# Designing a minibinder against IalB

The target was invasion associated locus B (IalB) protein, from a family best known for its role in red blood cell invasion by Bartonella.

Target sequence: MRISKSFLGLVGALSLVGSLAAAQEVSNNRVAAKTDWSVFVEDNPKECWSVSVPTETVNTRDGRVVAANRGEILLMVFFRPSANANGQVAFTGGYPFRDGSQVSVEIGGTEYSLFTDGDWAWPATAADDAKLVAAMKRGADAVVTGISSRGTTTKDTFSLLGFTAATEDAEKRCAG

Starting sequence of the 78-residue binder: QRYVSDNDLLVIMKRFRRADGTIAEISVYYDPDEDVYILIIEIASDDEVIVLVFDYPADEIDPEEVFEIGEEIAAAFQ

Structure prediction before any mutation:
């Protein structure tokens, strides 16, 4: 994984969240690294999350590979006791999604759909969160496909190595 | 240590473990100011990171071809 040359000796992902309010910024509060996943904690209010960055990214338009201006690309699971958030999945592709589109997450040949709003996508219900988290615990990779407001298709692959360890660590840290 | 500017646009990235256990990352960026693709190959082991950087005129090569060159270099690097 490449984070930056200045992170020599680091293993795993360091990420910052763009539009999720409590996790939005510039916290270097990484409390654990679990293979390809990292665990973060914030206080006041208490929030804990697991997060990864892609191991592979390709952008296409009209069947051609294209360049795209993208912010951070993150797949995350949040625990936020004060808001009763107990394992909420979120994805950002670093761009505004096309209005009314859904993001596809494919794990082991099974497809899960995420609703979009602005730059972010998530499952529709807490039950959908739980199904996707269970699939991510069993899977090796998650392939996330979205479409931008400008018509670019993005395909981002995330390793799920370390996902279970990171997500359960985040859950434990926020369970009290 | 900065190999891309804030204006460079990501095209393709892939990270994988090489047969000798090192981690390789191949990235292709587009620099709209110079109209070039920037190929970055990073190979990391436990105690060092080696970075190779190449530029290609974008009117002479497709970005998929740049990425394939990166794969060949990463496979051959010792």
């Amino acid at each position: 994984m490449r984070i930056s040359k200045s992170f020599l000796g680091l293993v795993g992902a360091l990420s910052l969240v763009g539009s999720l309010a409590a996790a939005q910024e510039v916290s270097n509060n990484r409390v654990a690294a679990k293979t390809d996943w990292s665990v973060f904690v914030e206080d006041n209010p208490k929030e804990c999350w697991s997060v990864s960055v892609p191991t592979e990214t390709v952008n296409t338009r009209d069947g051609r590979v294209v360049a795209a201006n993208r912010g951070e690309i993150l797949l995350m699971v949040f625990f936020r006791p004060s808001a009763n958030a107990n394992g909420q999945v979120a994805f950002t592709g670093g761009y505004p999604f096309r209005d009314g589109s859904q993001v596809s997450v494919e794990i082991g040949g099974t497809e899960y759909s995420l609703f979009t709003d602005g730059d972010w996508a998530w499952p529709a219900t807490a039950a959908d969160d739980a199904k996707l988290v269970a699939a991510m615990k069993r899977g090796a990779d998650a392939v996330v496909t979205g479409i931008s407001s400008r018509g670019t298709t993005t395909k981002d692959t995330f390793s799920l190595l370390g996902f279970t360890a990171a997500t359960e660590d985040a859950e434990k840290r926020c369970a009290g | 240590q900065r190999y891309v500017s804030d204006n460079d646009l990501l095209v393709i990235m892939k990270r994988f473990r090489r047969a000798d256990g090192t981690i390789a990352e191949i990235s292709v960026y587009y620099d709209p100011d110079e109209d070039v693709y920037i190929l970055i190959i990073e190979i990391a082991s436990d105690d060092e990171v080696i970075v190779l950087v190449f530029d290609y005129p974008a009117d002479e090569i497709d970005p998929e071809e740049v990425f394939e060159i990166g794969e060949e270099i990463a496979a051959a690097f010792q």

The site consisted of a target strand, T55 to N59, together with the preceding P54 and a nearby loop spanning V65 to N69. The binder laid its first strand along it, and the backbones of binder L10, M13 and R15 hydrogen-bonded to those of target A68, T57 and T55, respectively. None of these binders was made or assayed; all structures and binding effects are predictions.

## Along the binder's first strand

The first candidate, Q1→S + L9→E, was predicted to bind about as well as the starting design. Binder Q1 had only grazed target S6, and serine made no lasting contact. The binder shifted, but E9 lay against target A67, A68 and N69 just as leucine had, perhaps using the hydrocarbon part of its side chain. Neither swap was kept.

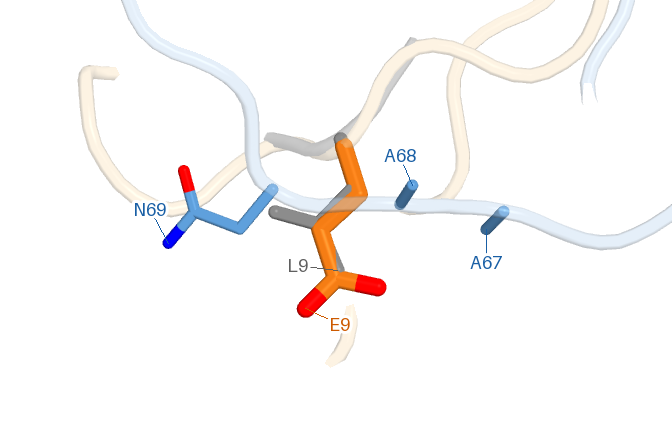
Binder L9→E beside target A67, A68 and N69, with the old binder laid onto the new pose, the old side chain gray, the new one orange and target residues blue. Throughout, dashed lines are the polar contacts of just the one model drawn; the discussion ignores those that don't recur across predictions.

L9→Y + V11→K came out far behind in the prediction. Binder L9 had covered target A67 to N69, and V11 had rested on A67, but the variant could not be placed reliably. A bulky ring or a charge may fit poorly against these small alanines, though the two effects could not be separated.

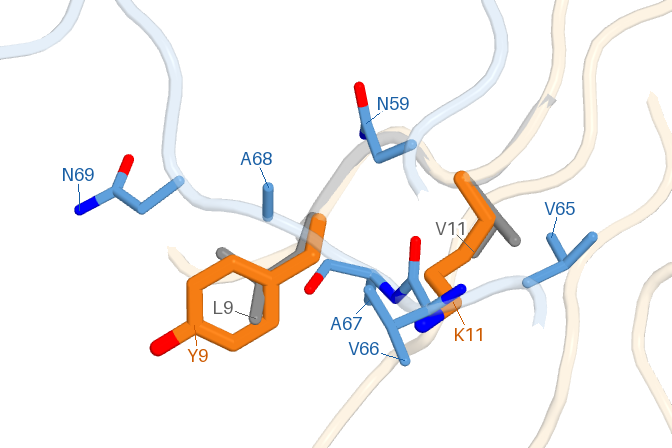
Binder L9→Y + V11→K, laid onto the earlier pose, near target N59 and V65 to N69.

With M13→T + R15→Y, predicted binding was much weaker. Binder M13 had stretched across target P54 to T57, while R15 had lain against T55, and both had paired with the target backbone. No dependable pose emerged afterward. Threonine and tyrosine both suit strands, so the loss may reflect a need for long, flexible side chains here.

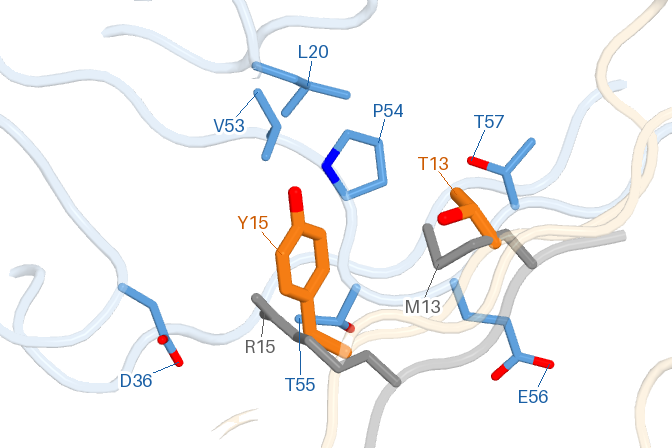
Binder M13→T + R15→Y with target D36 and V53 to T57.

M13→H alone was predicted to bind more weakly. Histidine kept the backbone bond to target T57, but it leaned only on T55, where methionine had spanned P54 to T57. In the shifted pose, binder R15 gained a salt bridge to target D36, apparently too little to compensate. A rigid, polar ring probably follows this surface less well than methionine does.

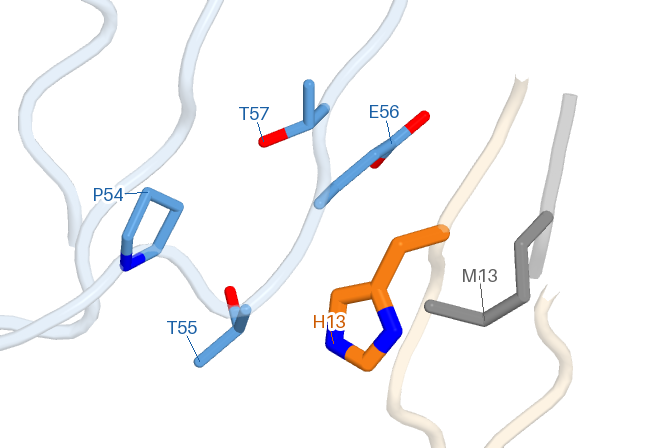
Binder M13→H beside target P54, T55, E56 and T57.

I12→K came out ahead in the prediction. Binder I12 had touched V65 in the target loop, whereas lysine lay against V58 in the target strand, with the binder repositioned. Lysine's long hydrocarbon stem can cover a valine while its charged tip stays in water, which may explain the gain. This became the best design so far, and K12 was carried forward.

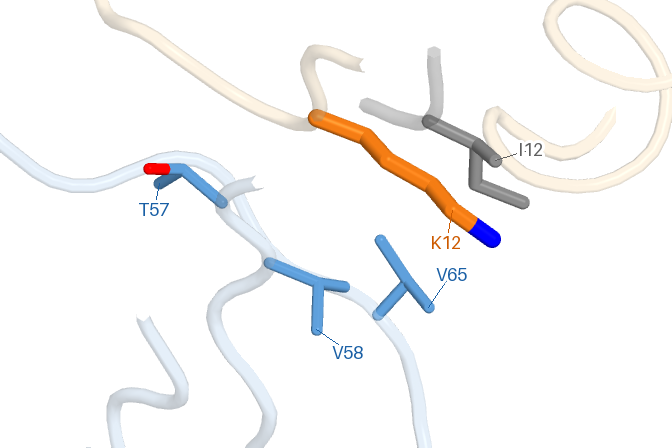
Binder I12→K with target T57, V58 and V65.

## The wider sheet and the target's loops

E42→D + F54→L left predicted binding about unchanged. Binder E42, on the third strand, had touched target L16, and F54, on the fourth, had touched target M1. The pose moved, and neither smaller replacement found a regular partner. These contacts with the target's N-terminal stretch therefore seemed to matter little, and the swaps were dropped.

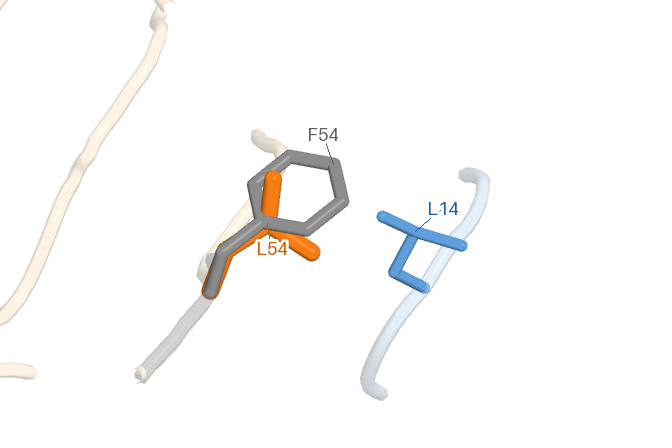
Binder F54→L near target L14, with the old binder laid onto the new pose.

The candidate L9→T + E48→Y was predicted to bind far more weakly. Binder position 9 went from touching target A67 and N69 to touching A68 and N69, while tyrosine on the fourth strand gave up E48's salt bridge to target K5. As the binder shifted, its Y30 also left target A67 and its V49 left target L8. Either the uncovering of A67 or the lost charge pair could have contributed.

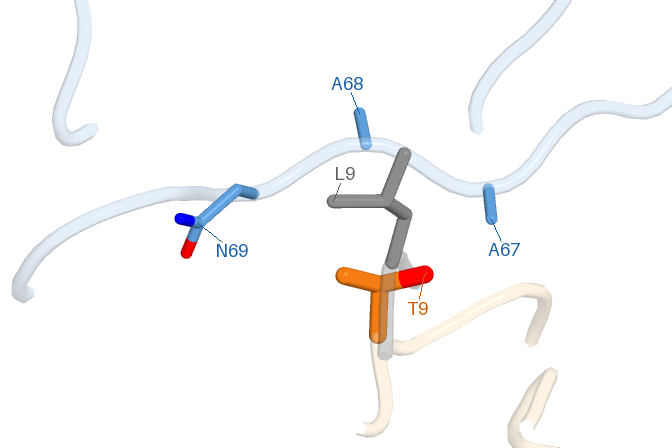
Binder L9→T beside target A67, A68 and N69.

V11→F + L52→F fell far behind in the prediction. Binder V11 had sat on target A67 and L52 on target I3, but the variant had no trustworthy pose from which to read new contacts. As in the earlier pair containing V11→K, a compact valine had given way to something larger, hinting at limited room beside the target loop.

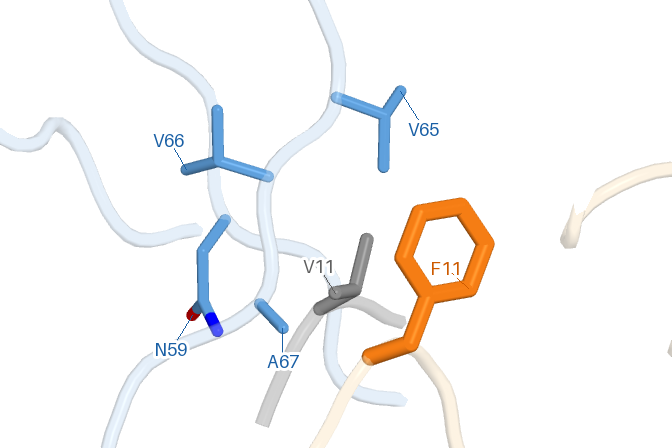
Binder V11→F with target N59, V65, V66 and A67.

For L9→E + L10→Y, the prediction was much weaker binding. Binder E9 kept leucine's contacts with target A67 and N69 and added A68. Y10 preserved the backbone hydrogen bonds to target N59 and A68, but lay against R70 and I73, whereas leucine had rested on T57. Because E9 had been tolerated in the first candidate, the tyrosine ring was the likelier cause.

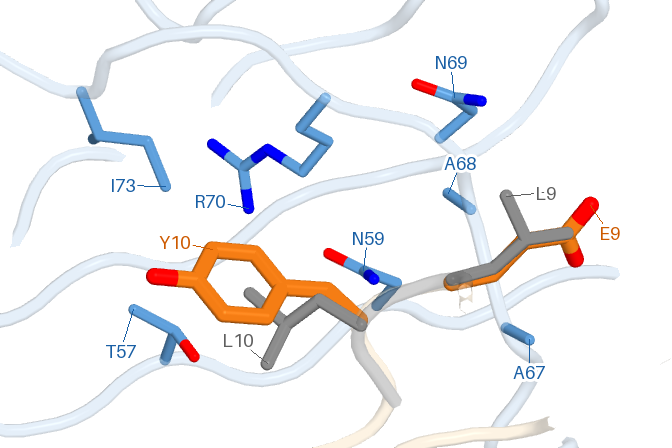
Binder L9→E + L10→Y among target T57, N59, A67 to R70 and I73.

L52→F + F54→Y drew roughly level with the best design so far in the prediction and was not kept. These fourth-strand positions retained their partners, target I3 and M1 respectively, and binder A44 picked up a contact with target L16. The tolerance of F52 here suggested that F11 had been the main problem in V11→F + L52→F.

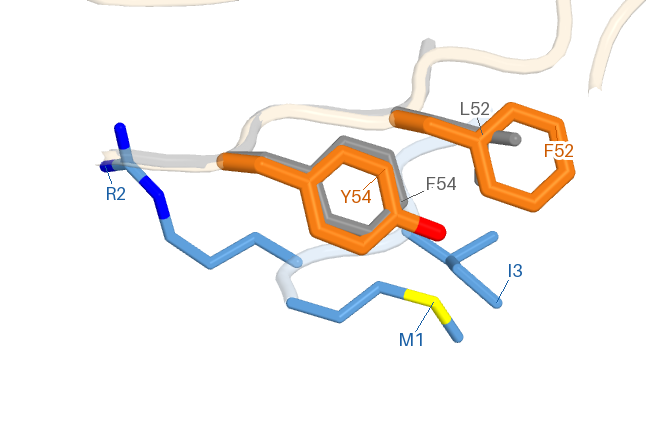
Binder L52→F + F54→Y beside target M1, R2 and I3.

D47→E made no appreciable difference to predicted binding. The aspartate, in a binder loop, had only brushed target F7 and L8, and glutamate held no consistent contact. Lengthening an acidic side chain at the fringe of the interface probably changed little, and D47 stayed.

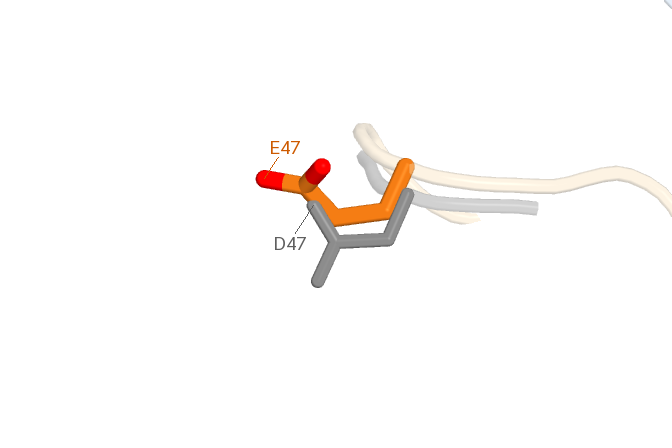
Binder D47→E, with the old binder laid onto the new pose and no target residue close enough to draw.

## Around the pairing with target T55

R15→G was predicted to bind much more weakly. Binder R15 had paired with target T55 through its backbone, and the glycine variant could not be positioned with any certainty. Glycine can form the same hydrogen bond, but its flexibility tends to destabilize strands. The arginine side chain may thus have helped hold the backbone in shape for pairing.

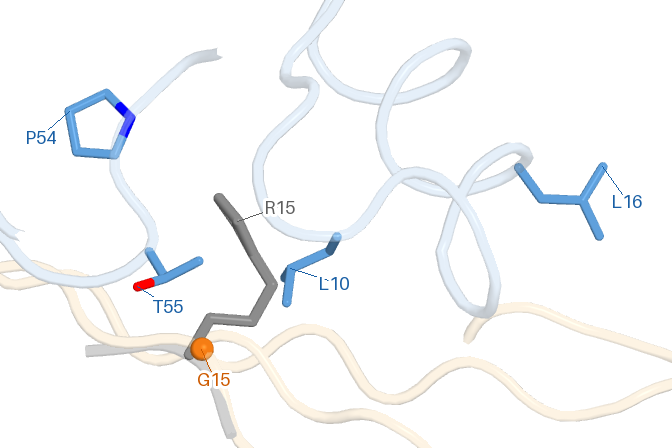
Binder R15→G with target L10, L16, P54 and T55.

Q1→S + F16→Y was predicted to bind more tightly. Neither the binder's N-terminal residue nor position 16 on its first strand had a persistent target contact before or after, so the contacts did not explain the gain. S1 had appeared earlier in a neutral pair, but neither swap was tried alone. Both joined K12 in the best design so far.

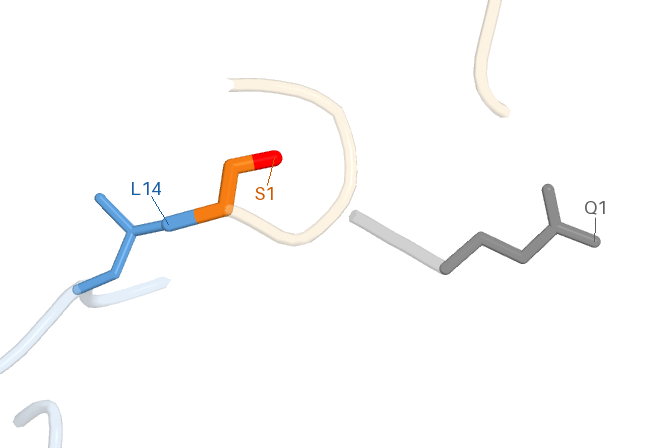
Binder Q1→S near target L14, with the old binder laid onto the new pose.

The prediction put K14→H + R15→Q far behind. Binder K14 had lain against target E56, while R15 had rested on T55 and hydrogen-bonded to the backbones of P54 and T55. The variant yielded no reliable pose. Removing two long, positive side chains near the acidic E56 may have cost both surface coverage and electrostatic attraction, though each swap's share was unclear.

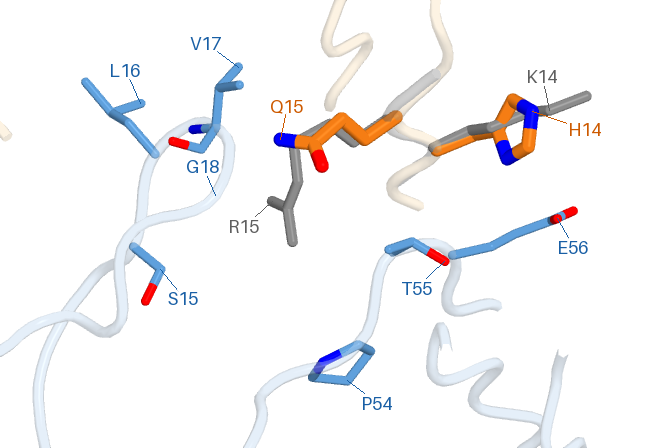
Binder K14→H + R15→Q, laid onto the earlier pose, near target S15 to G18 and P54 to E56.

## Beside target N59 and A68

L10→F came out far behind in the prediction. Like leucine, binder F10 touched target T57 and made backbone hydrogen bonds to N59 and A68. The pose shifted and binder P63 reached target V65, so the contacts alone did not account for the drop. Together with the tyrosine candidate, the result suggested that an aromatic ring was too bulky here.

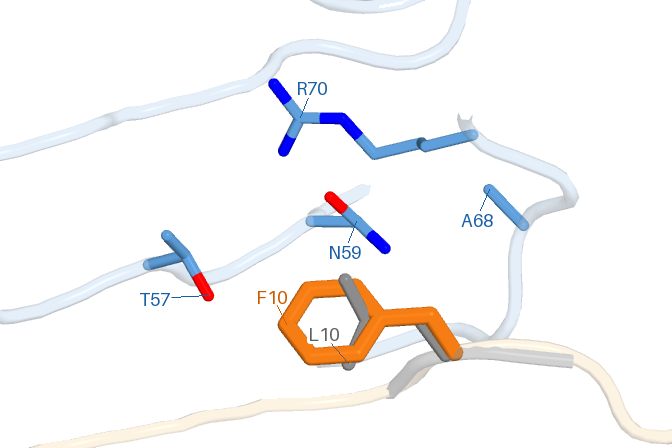
Binder L10→F with target T57, N59, A68 and R70, the old binder laid onto the new pose.

R2→E + L10→S came out ahead in the prediction, and both swaps were kept. Binder position 2, in a loop, had no stable target contact in either form. S10 gave up leucine's contact with target T57, retained the backbone bonds to N59 and A68, and added a hydrogen bond to the A68 backbone. In the shifted pose, binder V11 also paired backbone to backbone with target N59. A small polar side chain plausibly let the chains draw closer, although a contribution from E2 could not be excluded.

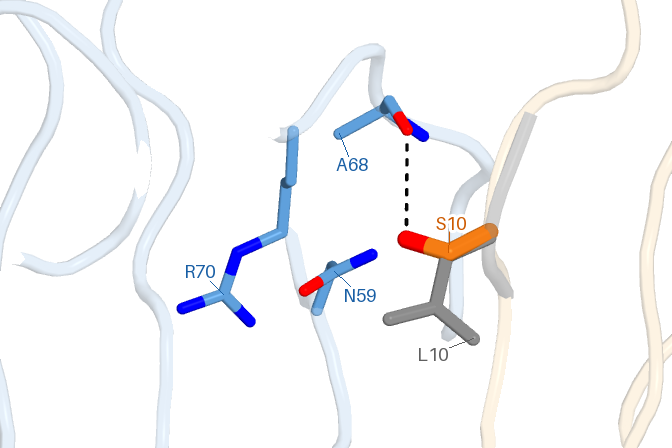
Binder L10→S with target N59, A68 and R70, the old binder laid onto the new pose.

## The interface as a whole

The best design overall carried Q1→S + R2→E + L10→S + I12→K + F16→Y. It was predicted to bind far more tightly than the starting design, and its interface was modelled with confidence.

Final sequence: SEYVSDNDLSVKMKRYRRADGTIAEISVYYDPDEDVYILIIEIASDDEVIVLVFDYPADEIDPEEVFEIGEEIAAAFQ

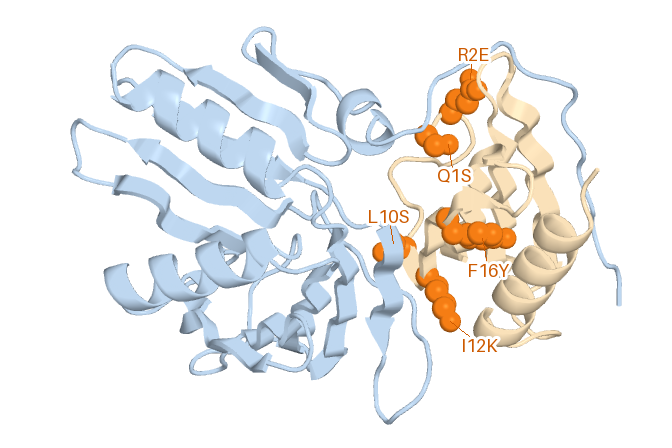
The final complex, with the target pale blue, the binder pale orange and side chains that differ from the start as orange spheres.

The predictions favored a binder whose first strand, positions 9 to 15, carried the interface by pairing with the backbones of target T55, T57, N59 and A68. Beside the target loop, they favored leucine at binder position 9 (with glutamate apparently tolerated), a small hydrogen-bonding serine at 10 (seen only together with E2) and a compact valine at 11. Along the target strand, they favored long, flexible side chains: binder K12 on target V58, M13 across P54 to E56, K14 against E56, and R15 beside P54 and T55.

The swaps to avoid, by these predictions, were aromatic rings at binder position 10, histidine at 13 and glycine at 15. Paired swaps also cautioned against enlarging V11, removing the positive charges at 14 and 15, or replacing L9 and E48 together. Binder positions 42, 47, 52 and 54 accepted conservative changes with little predicted effect.